# Designing a minibinder against an HTH iclR-type protein

The target is an HTH iclR-type domain-containing protein from Gammaproteobacteria; the sequence shown may be one domain of it.

Target sequence: MGKRRLAWQFLCLCHAREHDFSAEQVAQAVGMNSENARIFLALLNKAGRLERVWQGRGALSHRYRLLDASPLPLFKRKQPRKQPLVHQRIWNSVRILRMFTVAEVAATARASEITTRRYLRALERSRLLRVVNREEGRVLYRLNLDSGTEPPQVKPGGVYVPSRQQLYPYREEL

Starting binder, a minibinder of 64 residues and the first reference: MSLEEMYRIVQRILRRVLRLVGRYERMQRRRGSPRTARIIHELTFIELALQFTLQLIEHAIRAQ

Structure prediction before any mutation:
Amino acid sequence: MGKRRLAWQFLCLCHAREHDFSAEQVAQAVGMNSENARIFLALLNKAGRLERVWQGRGALSHRYRLLDASPLPLFKRKQPRKQPLVHQRIWNSVRILRMFTVAEVAATARASEITTRRYLRALERSRLLRVVNREEGRVLYRLNLDSGTEPPQVKPGGVYVPSRQQLYPYREEL
Amino acid sequence: MSLEEMYRIVQRILRRVLRLVGRYERMQRRRGSPRTARIIHELTFIELALQFTLQLIEHAIRAQ
């Protein structure tokens, strides 16, 4: 369930520090049953994501290192709550269309124009989109930064881009 | 206890662990031993677990 996702997040943290781990350490860090942690690490090892850096003997567990922190396909879960679901659809449409109006994105994303307008404005204020043209209340946008499949997240003061682990602050208005 | 109070407590603990790691790393450079290396390795794991805990608390704060 969610414990494997937490375990994966912890392993990525270890990977960034080049630190090895055992199944017991993973279980302790994320509150996971030790046997389930062993099964999960065995799956990752079989998938070629781990390197065994010390072979366990008797009661001593194997120690592993994560070789590659790129996302695992098996963790494509339902989006966490409410707003992110519609933002994912809008972002998908933006990446496909690349140049678009609010109405075009709302139609392709099956989202309301109000929700779409608010999200696109936040992206433009953080310079992930650019206004190409304004004609009689109609705004044409272009995508400046394609940060990948994860939708940028609206935060106080800006937009957080998970793939870059970076907040893009709203521009100051003069 | 609020999430913000939990964050501050864990952060304080993490700072102390980092100072200990620094102390043992200096000791290892001056006079290395397998025992000192093991202590550093154990403390570094504790540091990582605390960093992970801070990330979870921070995520929970943002979700409020």

Every structure and every outcome below is computed; none has been measured.

## 1. L48→R with R62→I

Q: Binder residue L48, on helix 2, packs against the target's L13, C14 and R17 on a helix and H19 in the loop after it. R62, near the end of the same binder helix, has no steady target contact. What happens when L48 becomes arginine and R62 becomes isoleucine?

A: The variant scores far below the reference, which stays. The model no longer settles on a placement for the binder. A likely reason is charge: arginine puts a positive group beside oily L13 and near the target's own positive R17. The R62 swap came along, so the blame is not proven.

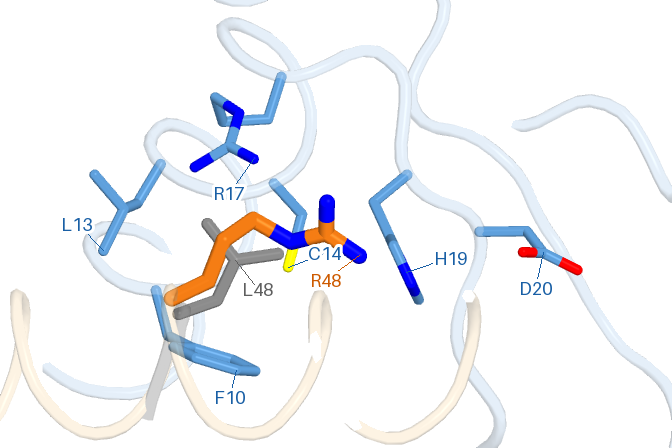
Close-up of L48→R laid onto the earlier design's pose, with the old side chain gray, the new one orange and target residues F10, L13, C14, R17, H19 and D20 blue. Dashes in these pictures mark polar contacts in a single prediction; the text counts only contacts that most of the models share.

## 2. E47→D with L56→F

Q: Binder E47, on helix 2, forms a salt bridge with target R17. L56, two turns further along, only brushes target L6. Can aspartate stand in for E47 while phenylalanine replaces L56?

A: Far below the reference is where this one lands, and the reference is kept. Again no reliable placement emerges. Aspartate keeps the negative charge but is shorter, so it may not reach R17 as well. The larger ring at 56 could equally be at fault.

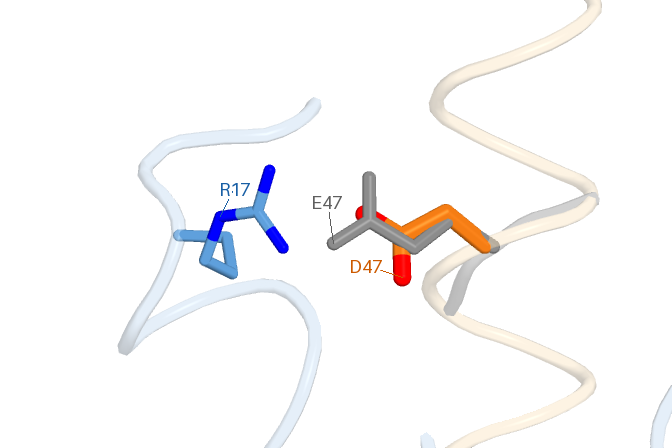
Close-up of E47→D laid onto the earlier design's pose, with target residue R17.

## 3. Q11→E with F45→G

Q: Binder Q11, on helix 1, has no steady target contact. F45, on helix 2, packs on the target's F10 and Q25. What if Q11 becomes glutamate and F45 becomes glycine?

A: The variant scores far below, the reference holds, and the binder's position becomes uncertain. Glycine has no side chain with which to replace the ring's packing, which may be part of the cost. The added negative charge at 11 is another candidate, and this pair cannot separate them.

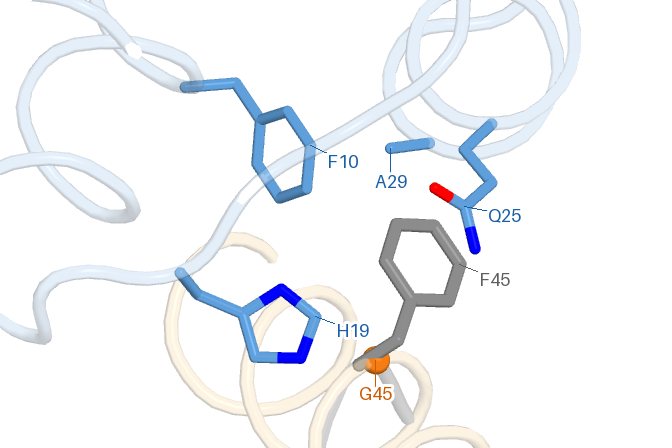
Close-up of F45→G laid onto the earlier design's pose, with target residues F10, H19, Q25 and A29.

## 4. E47→R with L56→Q

Q: Back to the binder's E47 and its salt bridge with target R17. This time the charge is reversed to arginine, while L56, which grazes target L6, turns into polar glutamine. How does the pair fare?

A: It falls far below, leaving the reference unchanged, and no dependable pose is found. Arginine would face arginine at R17, and like charges repel, which probably hurts. Glutamine at 56 may add to the loss.

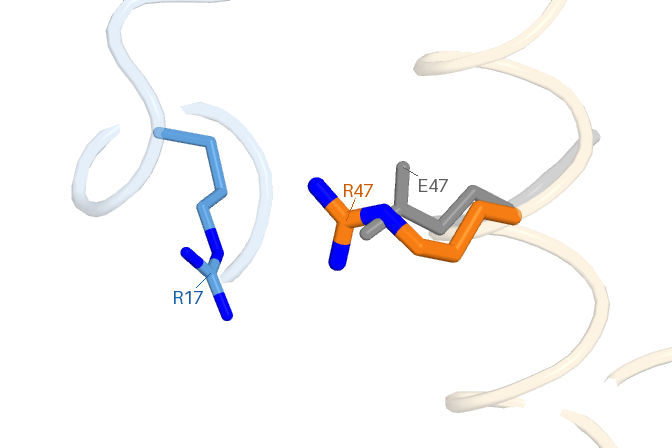
Close-up of E47→R, with target residue R17.

## 5. R23→I with H41→D

Q: Binder H41, at the start of helix 2, packs on target H19, bonds to it through its backbone, and hydrogen-bonds to target D20. R23, on helix 1, has no steady target contact. What follows if R23 becomes isoleucine and H41 becomes aspartate?

A: This variant too scores far below, so the reference remains, and its placement cannot be trusted. Aspartate brings a negative charge towards negative D20, a plausible source of repulsion. The R23 swap keeps that from being certain.

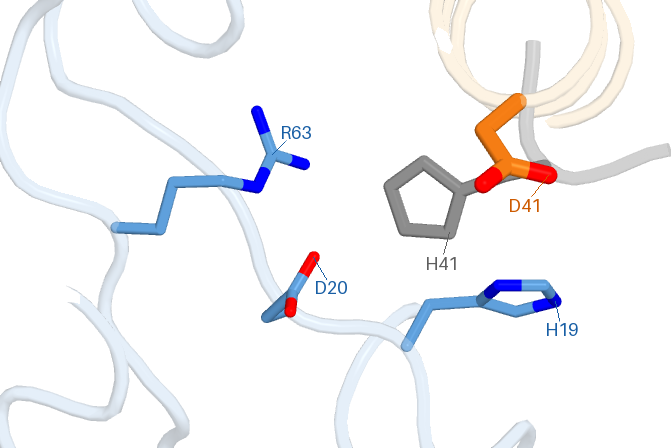
Close-up of H41→D, with target residues H19, D20 and R63.

## 6. F45→G with Q55→R

Q: Glycine returns at binder position 45, giving up the ring that packs on target F10 and Q25. Its companion is now Q55→R, further along helix 2, where glutamine merely brushes target L13. Does the outcome change?

A: The variant scores below the reference, though not far below, and the reference stays. The pose now holds: G45 lightly touches target H19, R55 still brushes L13, and binder F52 gains packing on L13. The lost aromatic packing may outweigh that gain.

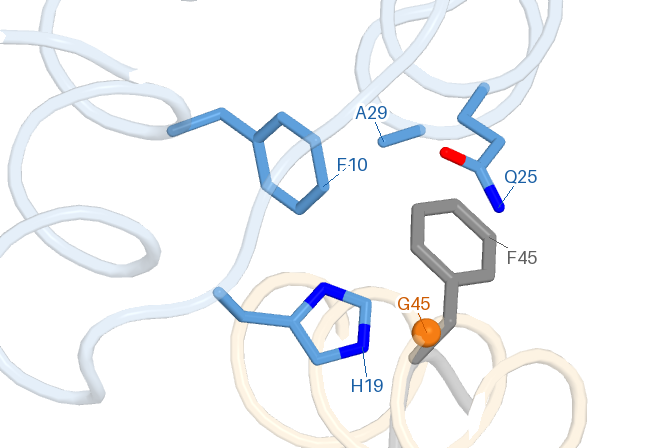
Close-up of F45→G, with target residues F10, H19, Q25 and A29.

## 7. F45→G with A49→I

Q: Keep glycine at binder position 45, but pair it with A49→I, one helical turn along. The old F45 packs on target F10 and Q25, while A49 only grazes F10. Can the neighbor make up for the lost ring?

A: This variant scores above the reference and becomes the new one. I49 packs on target F10, Q25 and A29, G45 lightly touches H19 and Q25, and binder F52 adds packing on L13 and A29. The likely reason is that oily isoleucine takes over the patch the ring had covered. The swaps succeed as a pair; neither has been tried alone.

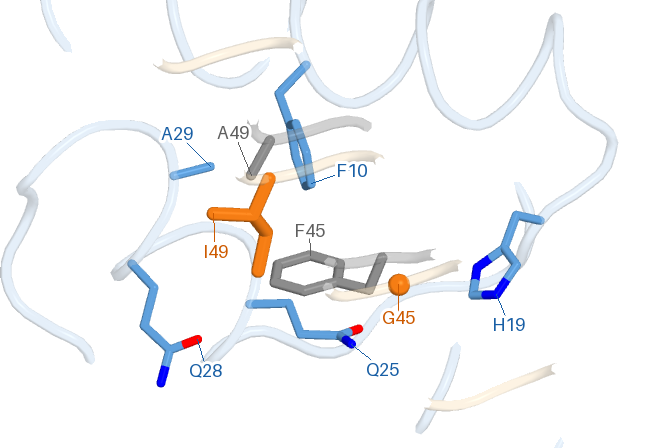
Close-up of F45→G and A49→I, with target residues F10, H19, Q25, Q28 and A29.

## 8. G45→A with I49→L

Q: In the new reference, binder G45 lightly touches target H19 and Q25, and I49 packs on F10, Q25 and A29. Both swaps here are small: glycine to alanine, isoleucine to leucine. Do they matter?

A: Far below the reference, which is kept. The whole pose shifts; A45 keeps its light touches, but L49 packs only on F10 and A29, losing Q25. Leucine's different shape may suit this patch less well, though alanine's extra bulk could also be involved.

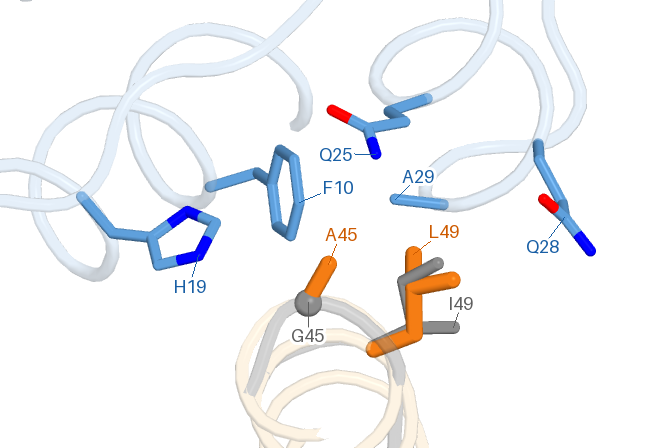
Close-up of G45→A and I49→L, with the old binder laid onto the new pose and target residues F10, H19, Q25, Q28 and A29.

## 9. Q55→R with H59→N

Q: Binder Q55 and H59, both late in helix 2, have no steady target contact in the current reference. What do arginine at 55 and asparagine at 59 bring?

A: The variant scores above and replaces the reference. The pose shifts, R55 brushes target Q9, and N59 still touches nothing steadily. Long, polar arginine may find more partners at this edge, but so light a contact hardly explains the gain, and the two swaps remain unseparated.

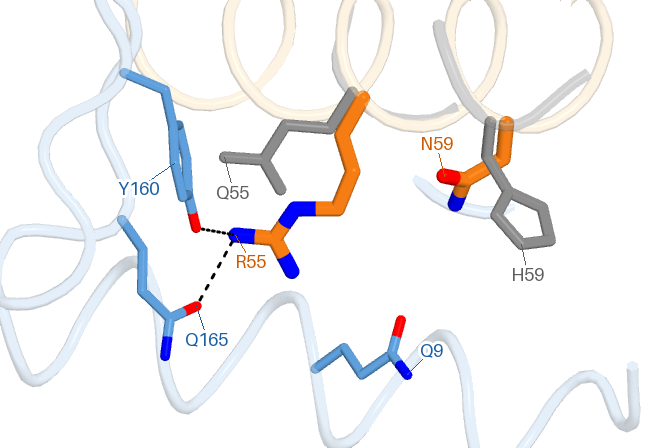
Close-up of Q55→R and H59→N, with the old binder laid onto the new pose and target residues Q9, Y160 and Q165.

## 10. L48→K

Q: Binder L48 still packs on target L13, C14, R17 and H19. What does lysine do there, with no other swap alongside?

A: It scores far below; the reference stands, and the binder loses its clear placement. With a single swap, the loss belongs to position 48. A positive charge close to L13 and R17 is the probable problem, in line with the arginine variant.

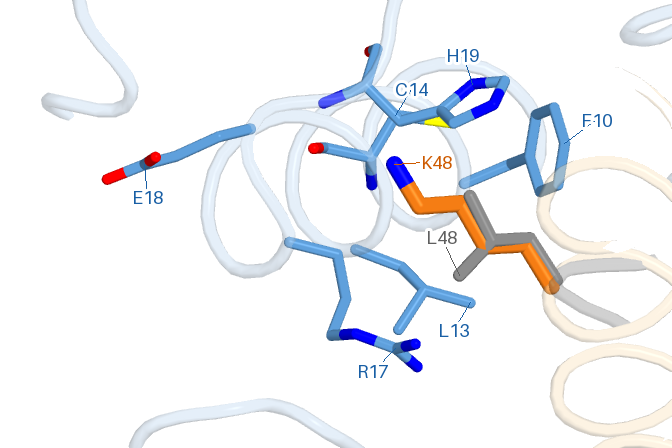
Close-up of L48→K laid onto the earlier design's pose, with target residues F10, L13, C14, R17, E18 and H19.

## 11. R15→V with H41→G

Q: Binder H41 keeps its packing and backbone hydrogen bond at target H19, plus its bond to D20. R15, on helix 1, has no steady target contact. What if H41 is cut back to glycine and R15 becomes valine?

A: Once more the score is far below, the reference is unchanged and the pose is unreliable. Glycine has no side chain to pack on H19 or bond to D20, which may explain the loss, unless R15 matters more than its contacts suggest.

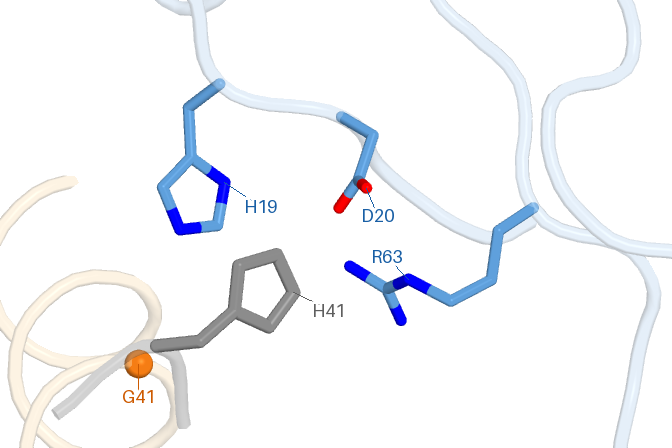
Close-up of H41→G, with target residues H19, D20 and R63.

## 12. Q51→N with E58→K

Q: Binder Q51, mid-helix 2, brushes target L13, and E58 has no steady target contact. What happens when Q51 becomes the shorter asparagine and E58 the oppositely charged lysine?

A: The variant scores far below, so the reference stays. The pose shifts, N51 brushes R17 instead, and K58 still lacks a steady contact. These small changes do not explain so large a drop.

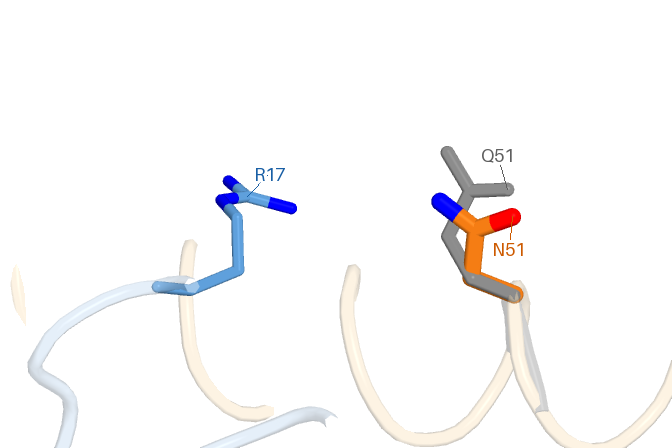
Close-up of Q51→N, with the old binder laid onto the new pose and target residue R17.

## 13. E47→M

Q: Binder E47 holds its salt bridge with target R17. Methionine is similar in length but uncharged. Is length enough?

A: No: this single swap scores far below, the reference holds, and no firm placement results. Methionine cannot form a salt bridge, so the missing negative charge is the likely cause.

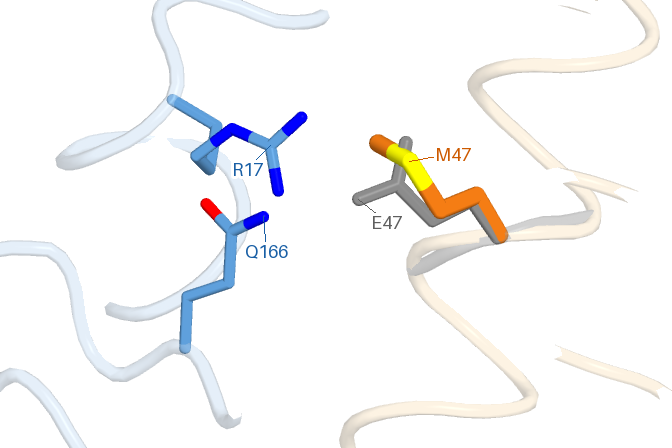
Close-up of E47→M laid onto the earlier design's pose, with target residues R17 and Q166.

## 14. R15→H with L48→F

Q: Charged residues have been tried at binder position 48, where leucine packs on target L13, C14, R17 and H19. What about an oily but bulkier phenylalanine, with R15, which has no steady contact, becoming histidine?

A: Far below again, with the reference retained and the pose uncertain. Phenylalanine may be too large for the space leucine fills, though the R15 swap leaves that open.

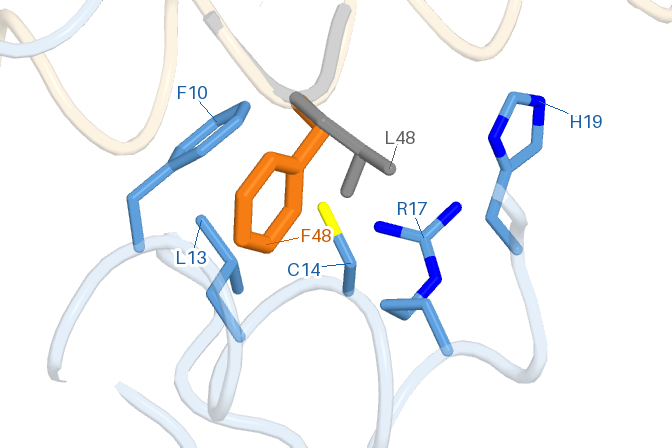
Close-up of L48→F laid onto the earlier design's pose, with target residues F10, L13, C14, R17 and H19.

## 15. V21→I

Q: Binder V21, on helix 1, has no steady target contact. Can one slightly larger oily side chain there make any difference?

A: It does: the variant scores above and becomes the reference. I21 still touches nothing on the target, but binder R15 gains a hydrogen bond to the backbone of target Y170. Any benefit from I21 is therefore indirect, and the contacts do not show how it arises.

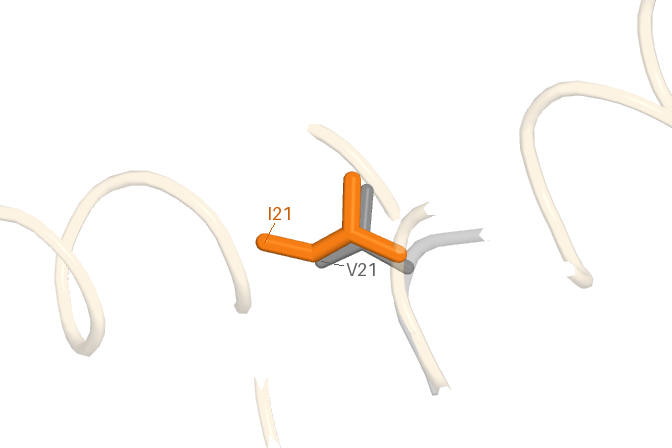
Close-up of V21→I, with no target residue close enough to be drawn.

## 16. R12→H

Q: Binder R12, on helix 1, brushes the target's negative E172. What if it becomes histidine?

A: The variant scores level with the reference, which stays. H12 has no steady contact, binder L14 no longer packs on P169, and R15 loses both its bond to Y170 and its packing on E172. Histidine is usually less charged than arginine, so a weaker pull towards E172 is plausible. That the score holds suggests these edge contacts count for little here.

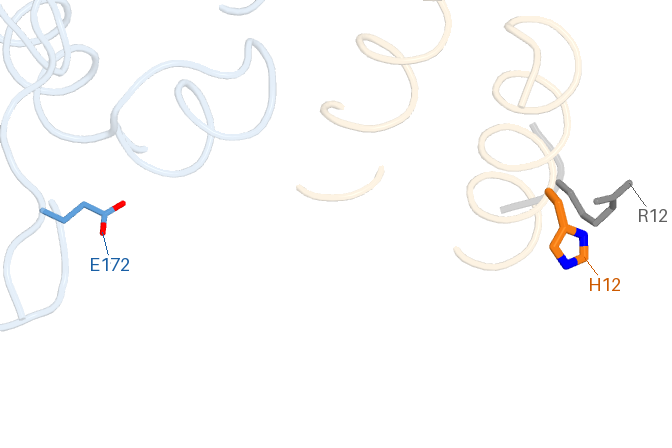
Close-up of R12→H, with target residue E172.

## 17. T44→S with G45→F

Q: Binder T44 packs on target H19, and G45 lightly touches H19 and Q25. What if T44 becomes serine and the phenylalanine returns at 45, now that I49 is nearby?

A: The variant scores far below, the reference remains, and the placement is lost. The bulky ring may compete with I49 for the same patch, though serine's smaller size could contribute.

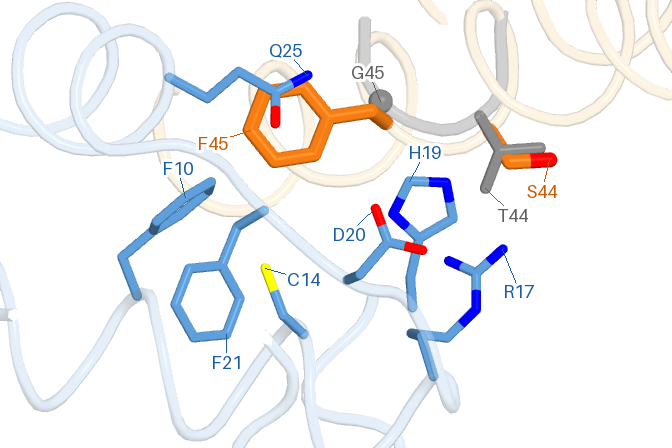
Close-up of T44→S and G45→F laid onto the earlier design's pose, with target residues F10, C14, R17, H19, D20, F21 and Q25.

## The best design and what this target wants

The overall best is the V21→I variant, which also carries F45→G, A49→I, Q55→R and H59→N. It scores far above the starting design.

Final binder: MSLEEMYRIVQRILRRVLRLIGRYERMQRRRGSPRTARIIHELTGIELILQFTLRLIENAIRAQ

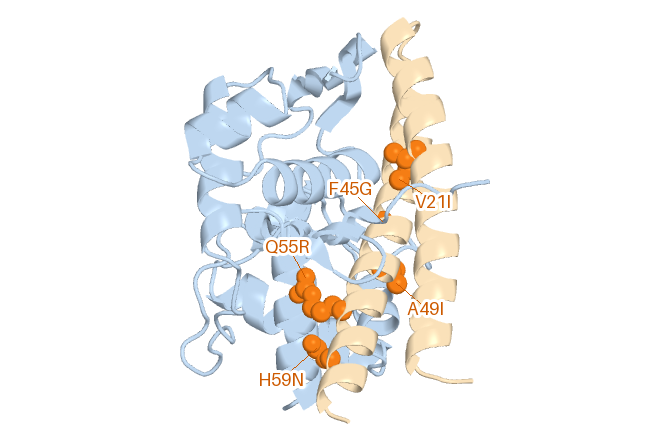
The whole final complex, with the target pale blue, the binder pale orange and the side chains that differ from the start shown as orange spheres.

The predictions favor a binder whose helix 2 carries the core of the interface. At 48 they favor leucine against L13, C14, R17 and H19: lysine fails alone, and arginine and phenylalanine fail in pairs. At 47 they favor glutamate, facing R17; methionine fails alone, while aspartate and arginine fail with partners. H41 looks worth keeping for H19 and D20, though both of its swaps had company.

Positions 45 and 49 are best treated together: glycine with isoleucine is favored over the other pairings tried. F52, never swapped, packs on L6, F10, L13 and V30, so an oily ring seems suitable there. On helix 1, R15 and R19 form modelled salt bridges with E172, but the R12 result urges caution about how much that edge matters.

What to avoid, on these predictions, is positive charge near R17, negative charge near D20, and extra bulk beside I49.